# Minibinder substitutions against holo-[acyl-carrier-protein] synthase

A tryptophan lies among apolar side chains on the surface of holo-[acyl-carrier-protein] synthase from Bacilli, with several arginines and a glycine-containing loop nearby. An 88-residue helical minibinder is modelled against this site, mainly through its third helix. Every structure and outcome here is a computer prediction, and nothing has been measured.

Target sequence: MIKGIGTDLVDIKRIEKAQKQRPDFANRVLTASEREAMEANSSWKRQMEFLSGRWAAKEAFAKALGTGIGLSLSFQDLEILNDQKGRPHLNTAAYSGKIFLSITHTDDYAQAFVVLEE

Starting binder: SQRQEELAIARKLMRVAKKDGNWDLYERLKELYLAVKKEVENGDDEDDVVFAQFFFDLLSEIFEETPGVSEEAMRILREYVEEMRRRQ

Folding the sequences together gives this model.
């Protein structure tokens, strides 16, 4: 049974602006393992696409859960890493059921879609 | 504006923390307030969904990490959270 659905679309230039204005932005949005994965990309463009995708995915998850990022859920509670086939998987203690996630981007936008199943 | 609302809520919670004698909460809120104020002074006062969510995350983390938060301070934060969710 579907418990929740969430989506988020974010302008990559806004994420880039946030990172430039607040150097700790990525460190607060990403877990250490996610930062490591982002930094494996050699180009700034690829890094901002990665950061934007993870931002959108975490926002989409929070919408699907119905709480939003805030008092009971922070970005650090959510970790999204790719499996060997390159598919993103979201790990969190905030939800014990099945989590389905898709992330895509253009040059200008990142979008994520989350389905929660119990 | 979003930036002015962020400054207002941070300042309001600072006043409550001061009244409660919770100086740890006060100082953490002051750091957040000053960061937003600096951004506004540098001309970054445009409404921005990414900055709004980031501010909210930081504010929430301050409350989760700081011991001794009063019921009044928590009520104010919850009201702010509910209002922000209605606007989304």
């Amino acid at each position: 049974m579907i418990k929740g659905i969430g989506t988020d679309l974010v302008d990559i230039k806004r994420i880039e602006k946030a990172q430039k204005q607040r150097p700790d932005f990525a460190n607060r949005v990403l877990t250490a393992s996610e930062r490591e994965a982002m930094e494996a990309n050699s180009s700034w463009k690829r890094q901002m696409e990665f950061l934007s995708g993870r931002w959108a995915a975490k926002e989409a998850f929070a919408k699907a859960l119905g709480t939003g990022i805030g008092l009971s859920l922070s970005f650090q509670d959510l970790e999204i890493l790719n499996d060997q086939k390159g598919r993103p998987h979201l790990n969190t203690a905030a939800y014990s059921g099945k989590i389905f996630l898709s992330i895509t981007h253009t040059d200008d936008y990142a979008q994520a879609f989350v389905v929660l199943e119990e | 504006s979003q930036r002015q609302e962020e400054l207002a809520i941070a300042r309001k919670l600072m006043r409550v923390a001061k009244k409660d004698g919770n100086w740890d909460l006060y100082e953490r809120l002051k750091e957040l307030y000053l960061a937003v104020k600096k951004e506004v002074e540098n001309g970054d006062d445009e409404d921005d969904v990414v900055f709004a969510q980031f501010f909210f995350d930081l504010l929430s983390e301050i409350f989760e990490e700081t011991p001794g938060v009063s019921e009044e301070a928590m009520r104010i934060l919850r009201e702010y959270v509910e209002e922000m969710r209605r606007r989304q």

Each variant is made from, and compared with, the best design so far, called the incumbent. Substitutions are always in the binder.

## E64R

Glu64, in helix 3, only grazes the target's Gly70, Leu71 and Ser72. What does arginine do here?

Result: Predicted affinity is higher, and E64R is carried forward. Arg64 hydrogen-bonds to the backbone of Gly70 and Leu71, probably because it offers the loop's carbonyls donors that glutamate lacks. The binder's Asp57 also gains a salt bridge to target Arg28.

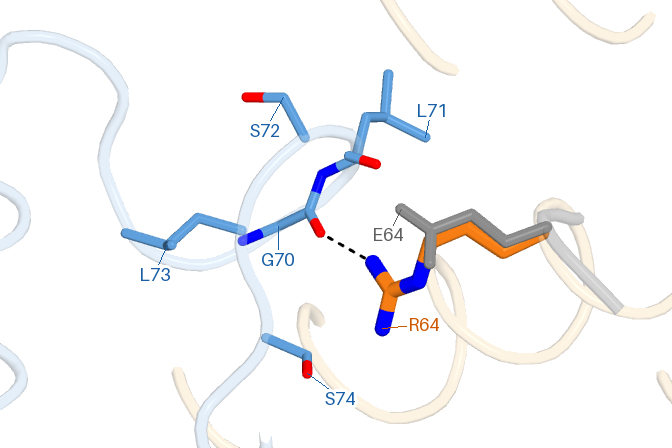
E64R beside target Gly70 to Ser74, with the old side chain gray, the new one orange and target residues blue. Throughout, dashed lines are the polar contacts of just the one model drawn; some don't hold up in repeat predictions, and the text doesn't count them.

## E39Y+E46K

Glu39 in helix 2 forms a salt bridge with target Arg22, as loop residue Glu46 does with target Lys17. How do tyrosine and lysine compare?

Result: The variant ranks far lower and cannot be placed reliably on the target. Removing acids that face basic residues is a likely cause, though neither substitution is isolated.

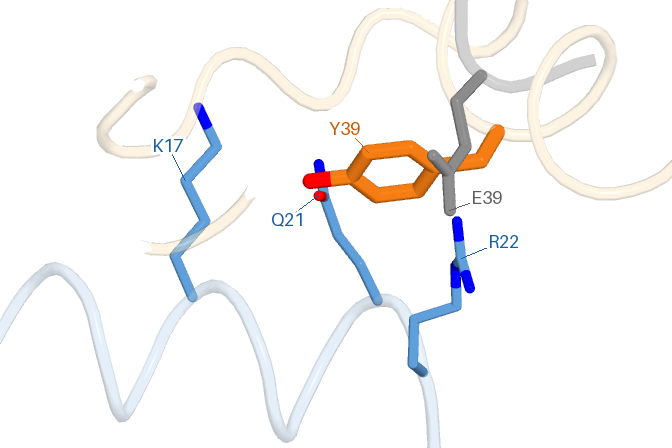
E39Y laid onto the incumbent's pose, near target Lys17, Gln21 and Arg22.

## D57M+L58A

In helix 3, Asp57 pairs with target Arg28 and touches Ile69 and Phe75, while Leu58 rests against the same arginine. What follows from methionine and alanine?

Result: The modelled interaction gets weaker. Met57 lies against Arg28 and Phe75, but Ala58 scarcely reaches Arg28. The cost could come from the lost salt bridge, the lost leucine contact or both.

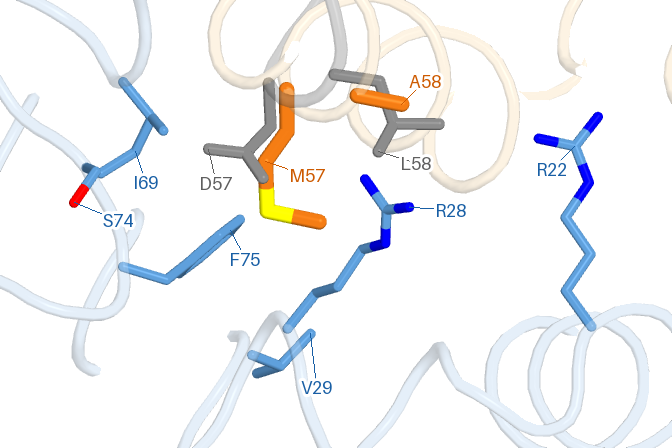
D57M+L58A with target residues including Arg28, Ile69 and Phe75.

## D47T+E61M

In the incumbent, loop residue Asp47 just brushes target Arg14, and Glu61 in helix 3 hardly meets target Arg28. Do threonine and methionine make a difference?

Result: The ranking is about the same, and the incumbent stays. Thr47 remains marginal, while Met61 settles against Arg28. The binder's Arg64 now lies near that like charge, which may offset any gain.

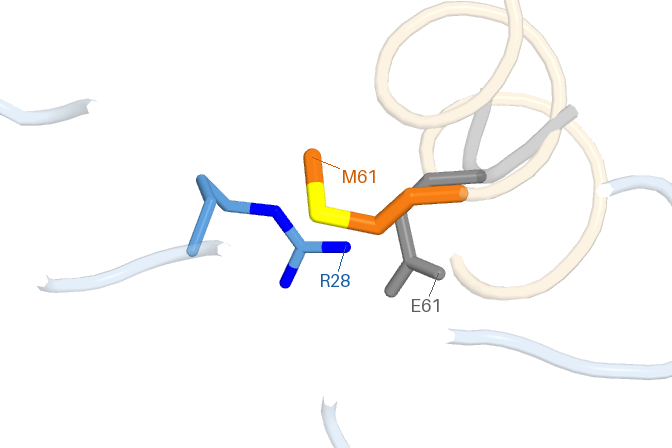
E61M beside target Arg28.

## V50D

Val50, early in helix 3, nestles among the target's Arg14, Ile15, Phe25 and Trp55. How does aspartate fare?

Result: Predicted affinity is far lower, and no dependable binding arrangement emerges. A carboxylate in this largely apolar patch would probably shed water with little compensation.

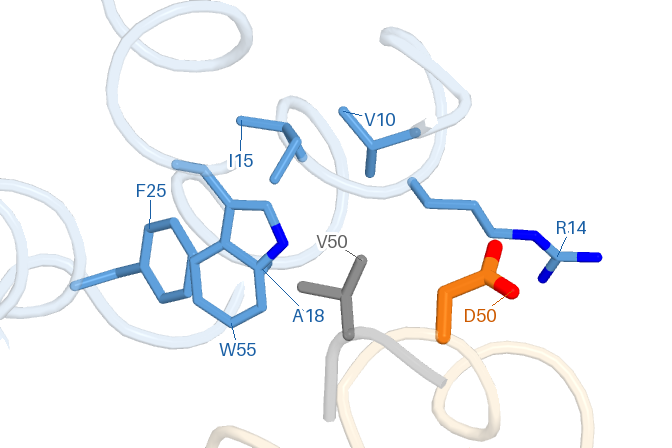
V50D laid onto the incumbent's pose, among target Arg14, Ile15, Phe25 and Trp55.

## E39I+R64H

Glu39 pairs with target Arg22, and Arg64 bonds to the target backbone at Gly70 and Leu71. What happens with isoleucine and histidine?

Result: This variant ranks far worse, and its placement is uncertain. Isoleucine cannot form a salt bridge and histidine has less reach than arginine, so either could be responsible.

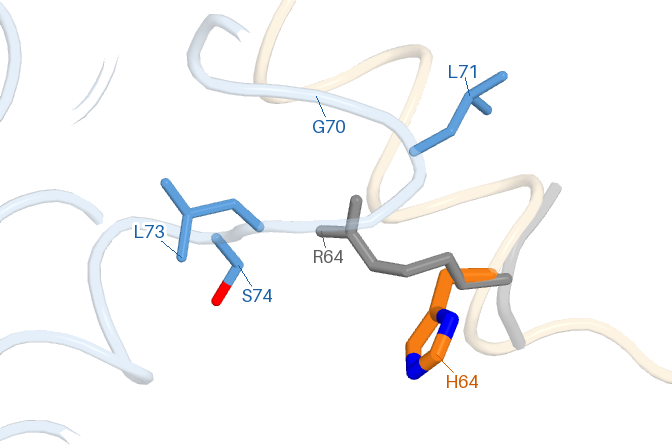
R64H beside target Gly70, Leu71, Leu73 and Ser74.

## F51M

Phe51 in helix 3 lies across the target's Lys17, Ala18 and Gln21. What if methionine replaces it?

Result: The modelled interaction gets stronger, so F51M joins E64R in the incumbent. Met51 keeps only the Ala18 contact, and the binder's Asp48 now leans on target Arg14. A flexible chain may fit this helix surface more easily than a rigid ring.

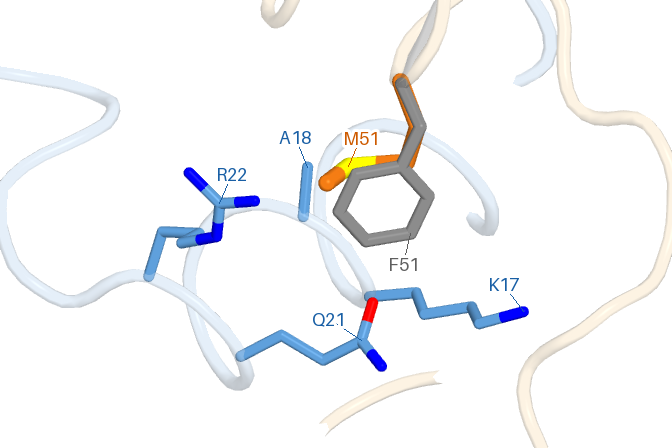
F51M with target Lys17, Ala18, Gln21 and Arg22.

## F54E

Phe54 in helix 3 sits against the target's Arg22, Phe25 and Arg28. How does glutamate suit these neighbours?

Result: The variant ranks lower. Glu54 still touches Arg22 and Phe25 and forms a salt bridge with Arg28, which apparently does not repay the loss of the aromatic surface.

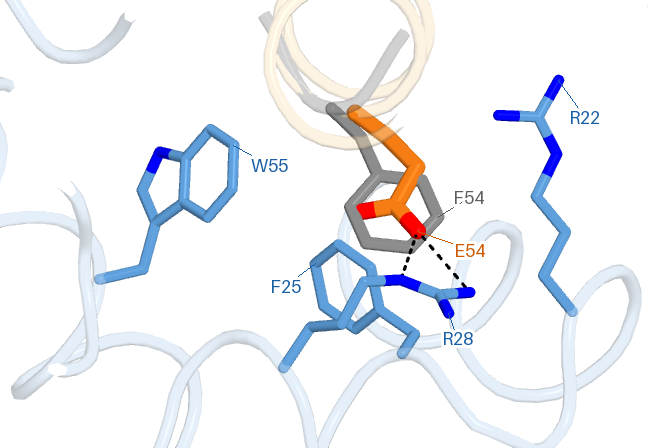
F54E with target Arg22, Phe25, Arg28 and Trp55.

## F54Q

What if the same Phe54, touching target Arg22, Phe25 and Arg28, becomes a neutral glutamine?

Result: Predicted affinity is far lower. Gln54 contacts Arg22 and Phe25 but not Arg28, which pairs with the binder's Glu61. Both polar replacements suggest that the ring matters, with glutamate's charge perhaps recovering part of the loss.

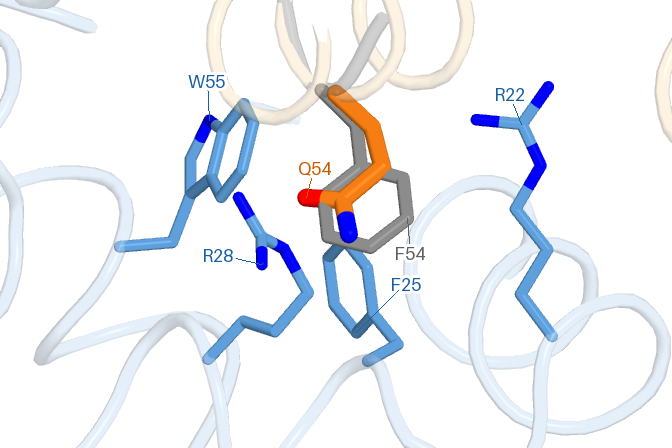
F54Q with target Arg22, Phe25, Arg28 and Trp55.

## L58F

Leu58 rests on target Arg28. What does the larger phenylalanine do?

Result: It ranks worse. Phe58 still meets Arg28, but the binder's Asp48 and Val50 lose their close packing with target Arg14. The extra bulk may shift how helix 3 sits.

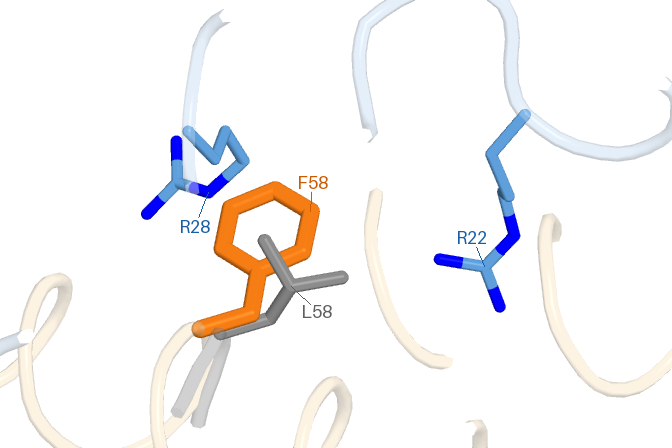
L58F beside target Arg22 and Arg28.

## D47A

Asp47, in the loop before helix 3, makes only glancing contact with target Arg14. What comes of trimming it to alanine?

Result: The modelled interaction gets weaker. Ala47 has no persistent target contact, and Asp48 no longer lies snugly against Arg14. Direct contacts explain little here, though loop shape or overall charge may matter.

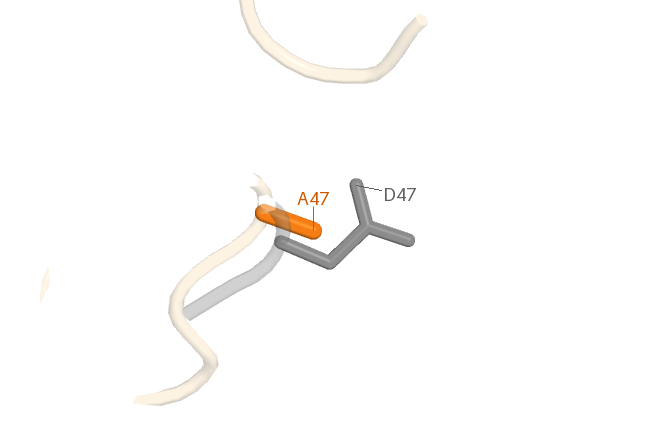
D47A, with no target residue near enough to draw.

## E39K+D47P

Glu39 forms a salt bridge with target Arg22, while Asp47 skims target Arg14. How do lysine and proline fare?

Result: The pair ranks far lower, with no trustworthy model of the complex. Lysine could repel Arg22 and proline could distort the loop, but their effects cannot be separated.

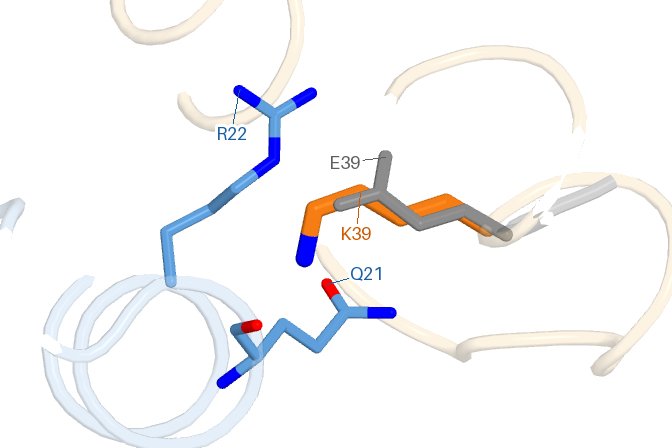
E39K laid onto the incumbent's pose, near target Gln21 and Arg22.

## D44H+V50E

Loop residue Asp44 pairs with target Lys17 and hydrogen-bonds to Gln21. Val50 touches target Arg14, Ile15, Phe25 and Trp55. What do histidine and glutamate bring?

Result: Predicted affinity is far lower. His44 touches Gln21 without either polar bond. Glu50 gains target Val10 and a salt bridge to Arg14, but leaves Phe25. Both the lost bonds and a charge in apolar surroundings may contribute.

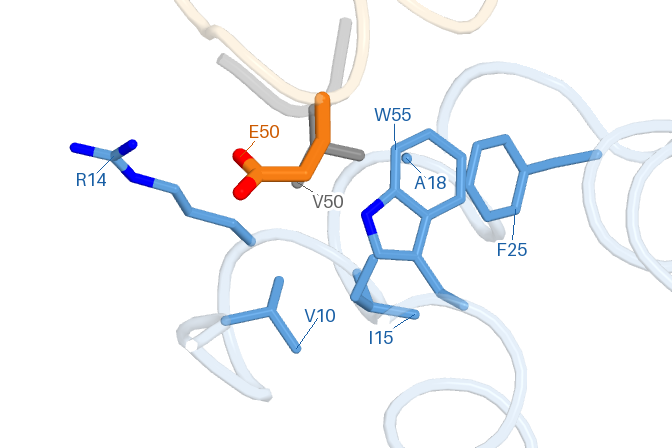
V50E among target Val10, Arg14, Ile15, Phe25 and Trp55.

## Q53E

Gln53 in helix 3 lies against target Trp55 and Glu59 and hydrogen-bonds to the backbone of Ile69. How does the similarly shaped glutamate compare?

Result: Predicted affinity is essentially unchanged, and Gln53 stays. Glu53 keeps the packing, loses the hydrogen bond and puts a like charge near Glu59. A new bond from the binder's Ser60 to the backbone of target Leu71 may compensate.

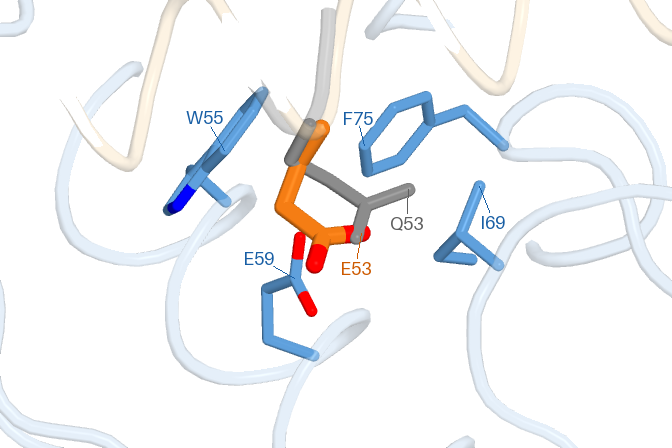
Q53E with target Trp55, Glu59, Ile69 and Phe75.

## D44Y+E46L

Asp44 and Glu46 both form salt bridges with target Lys17, and Asp44 also bonds to target Gln21. What happens with tyrosine and leucine in this loop?

Result: The modelled interaction gets much weaker. Tyr44 rests on Gln21, while Leu46 finds no lasting partner. Leaving Lys17 without these acids is a plausible cause.

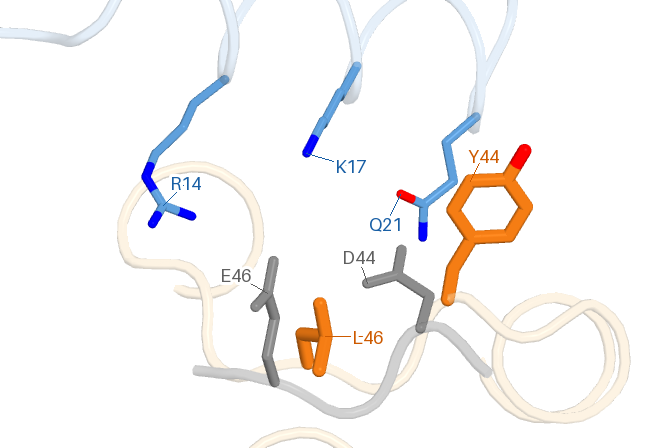
D44Y+E46L near target Arg14, Lys17 and Gln21.

## D57P+R78K

Asp57 touches target Ile69 and Phe75, and Arg78 in helix 4 only just reaches target Leu71. What is the effect of proline and lysine?

Result: The variant ranks far worse. Pro57 keeps those neighbours and Lys78 lies against Leu71, but the binder's Gln53 loses its bond to Ile69. Proline in the middle of helix 3 probably disturbs the backbone, although it is not tested alone.

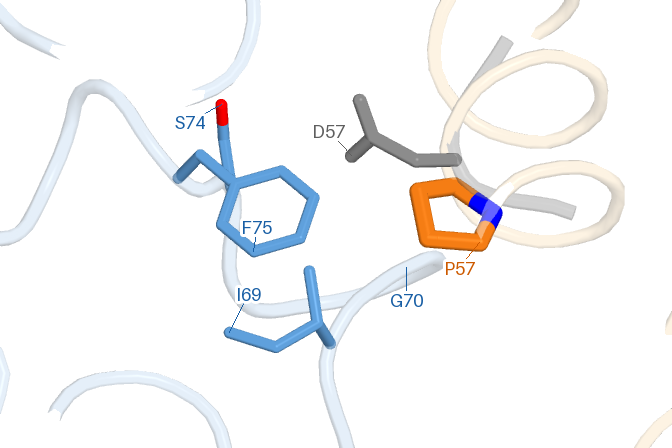
D57P with target Ile69, Gly70, Ser74 and Phe75.

## D48W+F54L

Loop residue Asp48 forms a salt bridge with target Arg14, and Phe54 meets target Arg22, Phe25 and Arg28. How do tryptophan and leucine compare?

Result: Predicted affinity is far lower, and the binder's position is unresolved. Losing the acid, adding bulk to the loop and removing the Phe54 ring could each play a part.

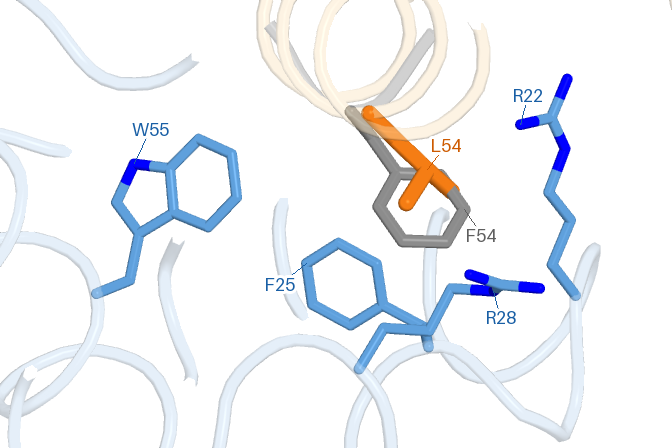
F54L with target Arg22, Phe25, Arg28 and Trp55.

## V49P+D57M

Val49, at the start of helix 3, has no regular target contact, while Asp57 touches target Ile69 and Phe75. What do proline and methionine do together?

Result: The variant ranks higher and becomes the incumbent. Pro49 meets target Arg14, and Met57 lies against target Arg28 and Phe75. The binder's Glu61 gains a salt bridge to Arg28, while Glu46 loses its own to target Lys17. Proline is often comfortable at a helix start, and methionine may suit the apolar Phe75. Neither earns sole credit, particularly as D57M ranks lower when paired with L58A.

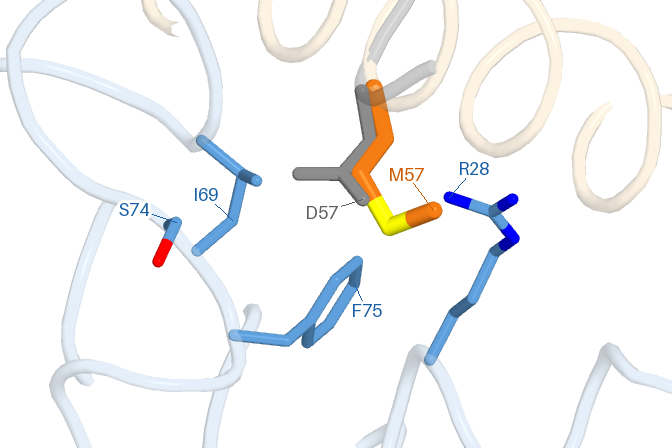
D57M with target Arg28, Ile69, Ser74 and Phe75.

## E64R+F51M+V49P+D57M

This last incumbent is the best design overall. It ranks far better than the start, and its interface is predicted with confidence.

Final binder: SQRQEELAIARKLMRVAKKDGNWDLYERLKELYLAVKKEVENGDDEDDPVMAQFFFMLLSEIFRETPGVSEEAMRILREYVEEMRRRQ

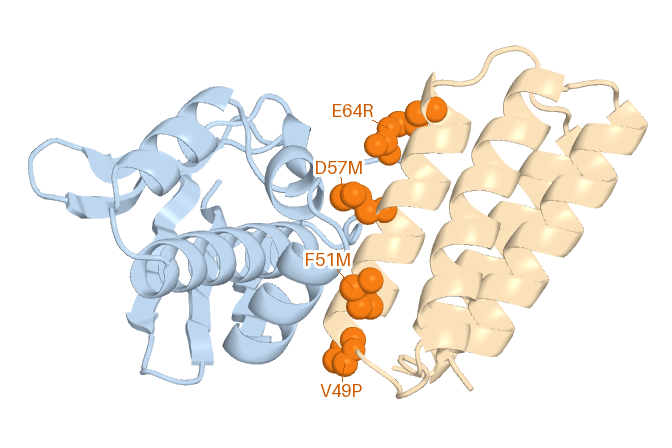
The final complex, with the target pale blue, the binder pale orange and the side chains that differ from the start as orange spheres.

## What does this target want from a binder?

The predictions favor an apolar face on helix 3: valine at 50 against the target's Ile15, Phe25 and Trp55, flexible methionine at 51 over Ala18, an aromatic ring at 54 among Arg22, Phe25 and Arg28, and leucine at 58 beside Arg28. Proline at 49 and methionine at 57 are favored as a pair.

Around that face, they favor acids at binder positions 39, 44 and 48, opposite target Arg22, Lys17 and Arg14, although that evidence comes from combined substitutions. Arginine at 64 supplies hydrogen bonds to the target's loop backbone. Positions 53 and 61 appear more tolerant.

The predictions argue against acids at 50, polar replacements at 54, phenylalanine at 58 and alanine at 47. Less directly, they also argue against proline in the middle of helix 3 and against stripping away the acids that face the target's basic rim.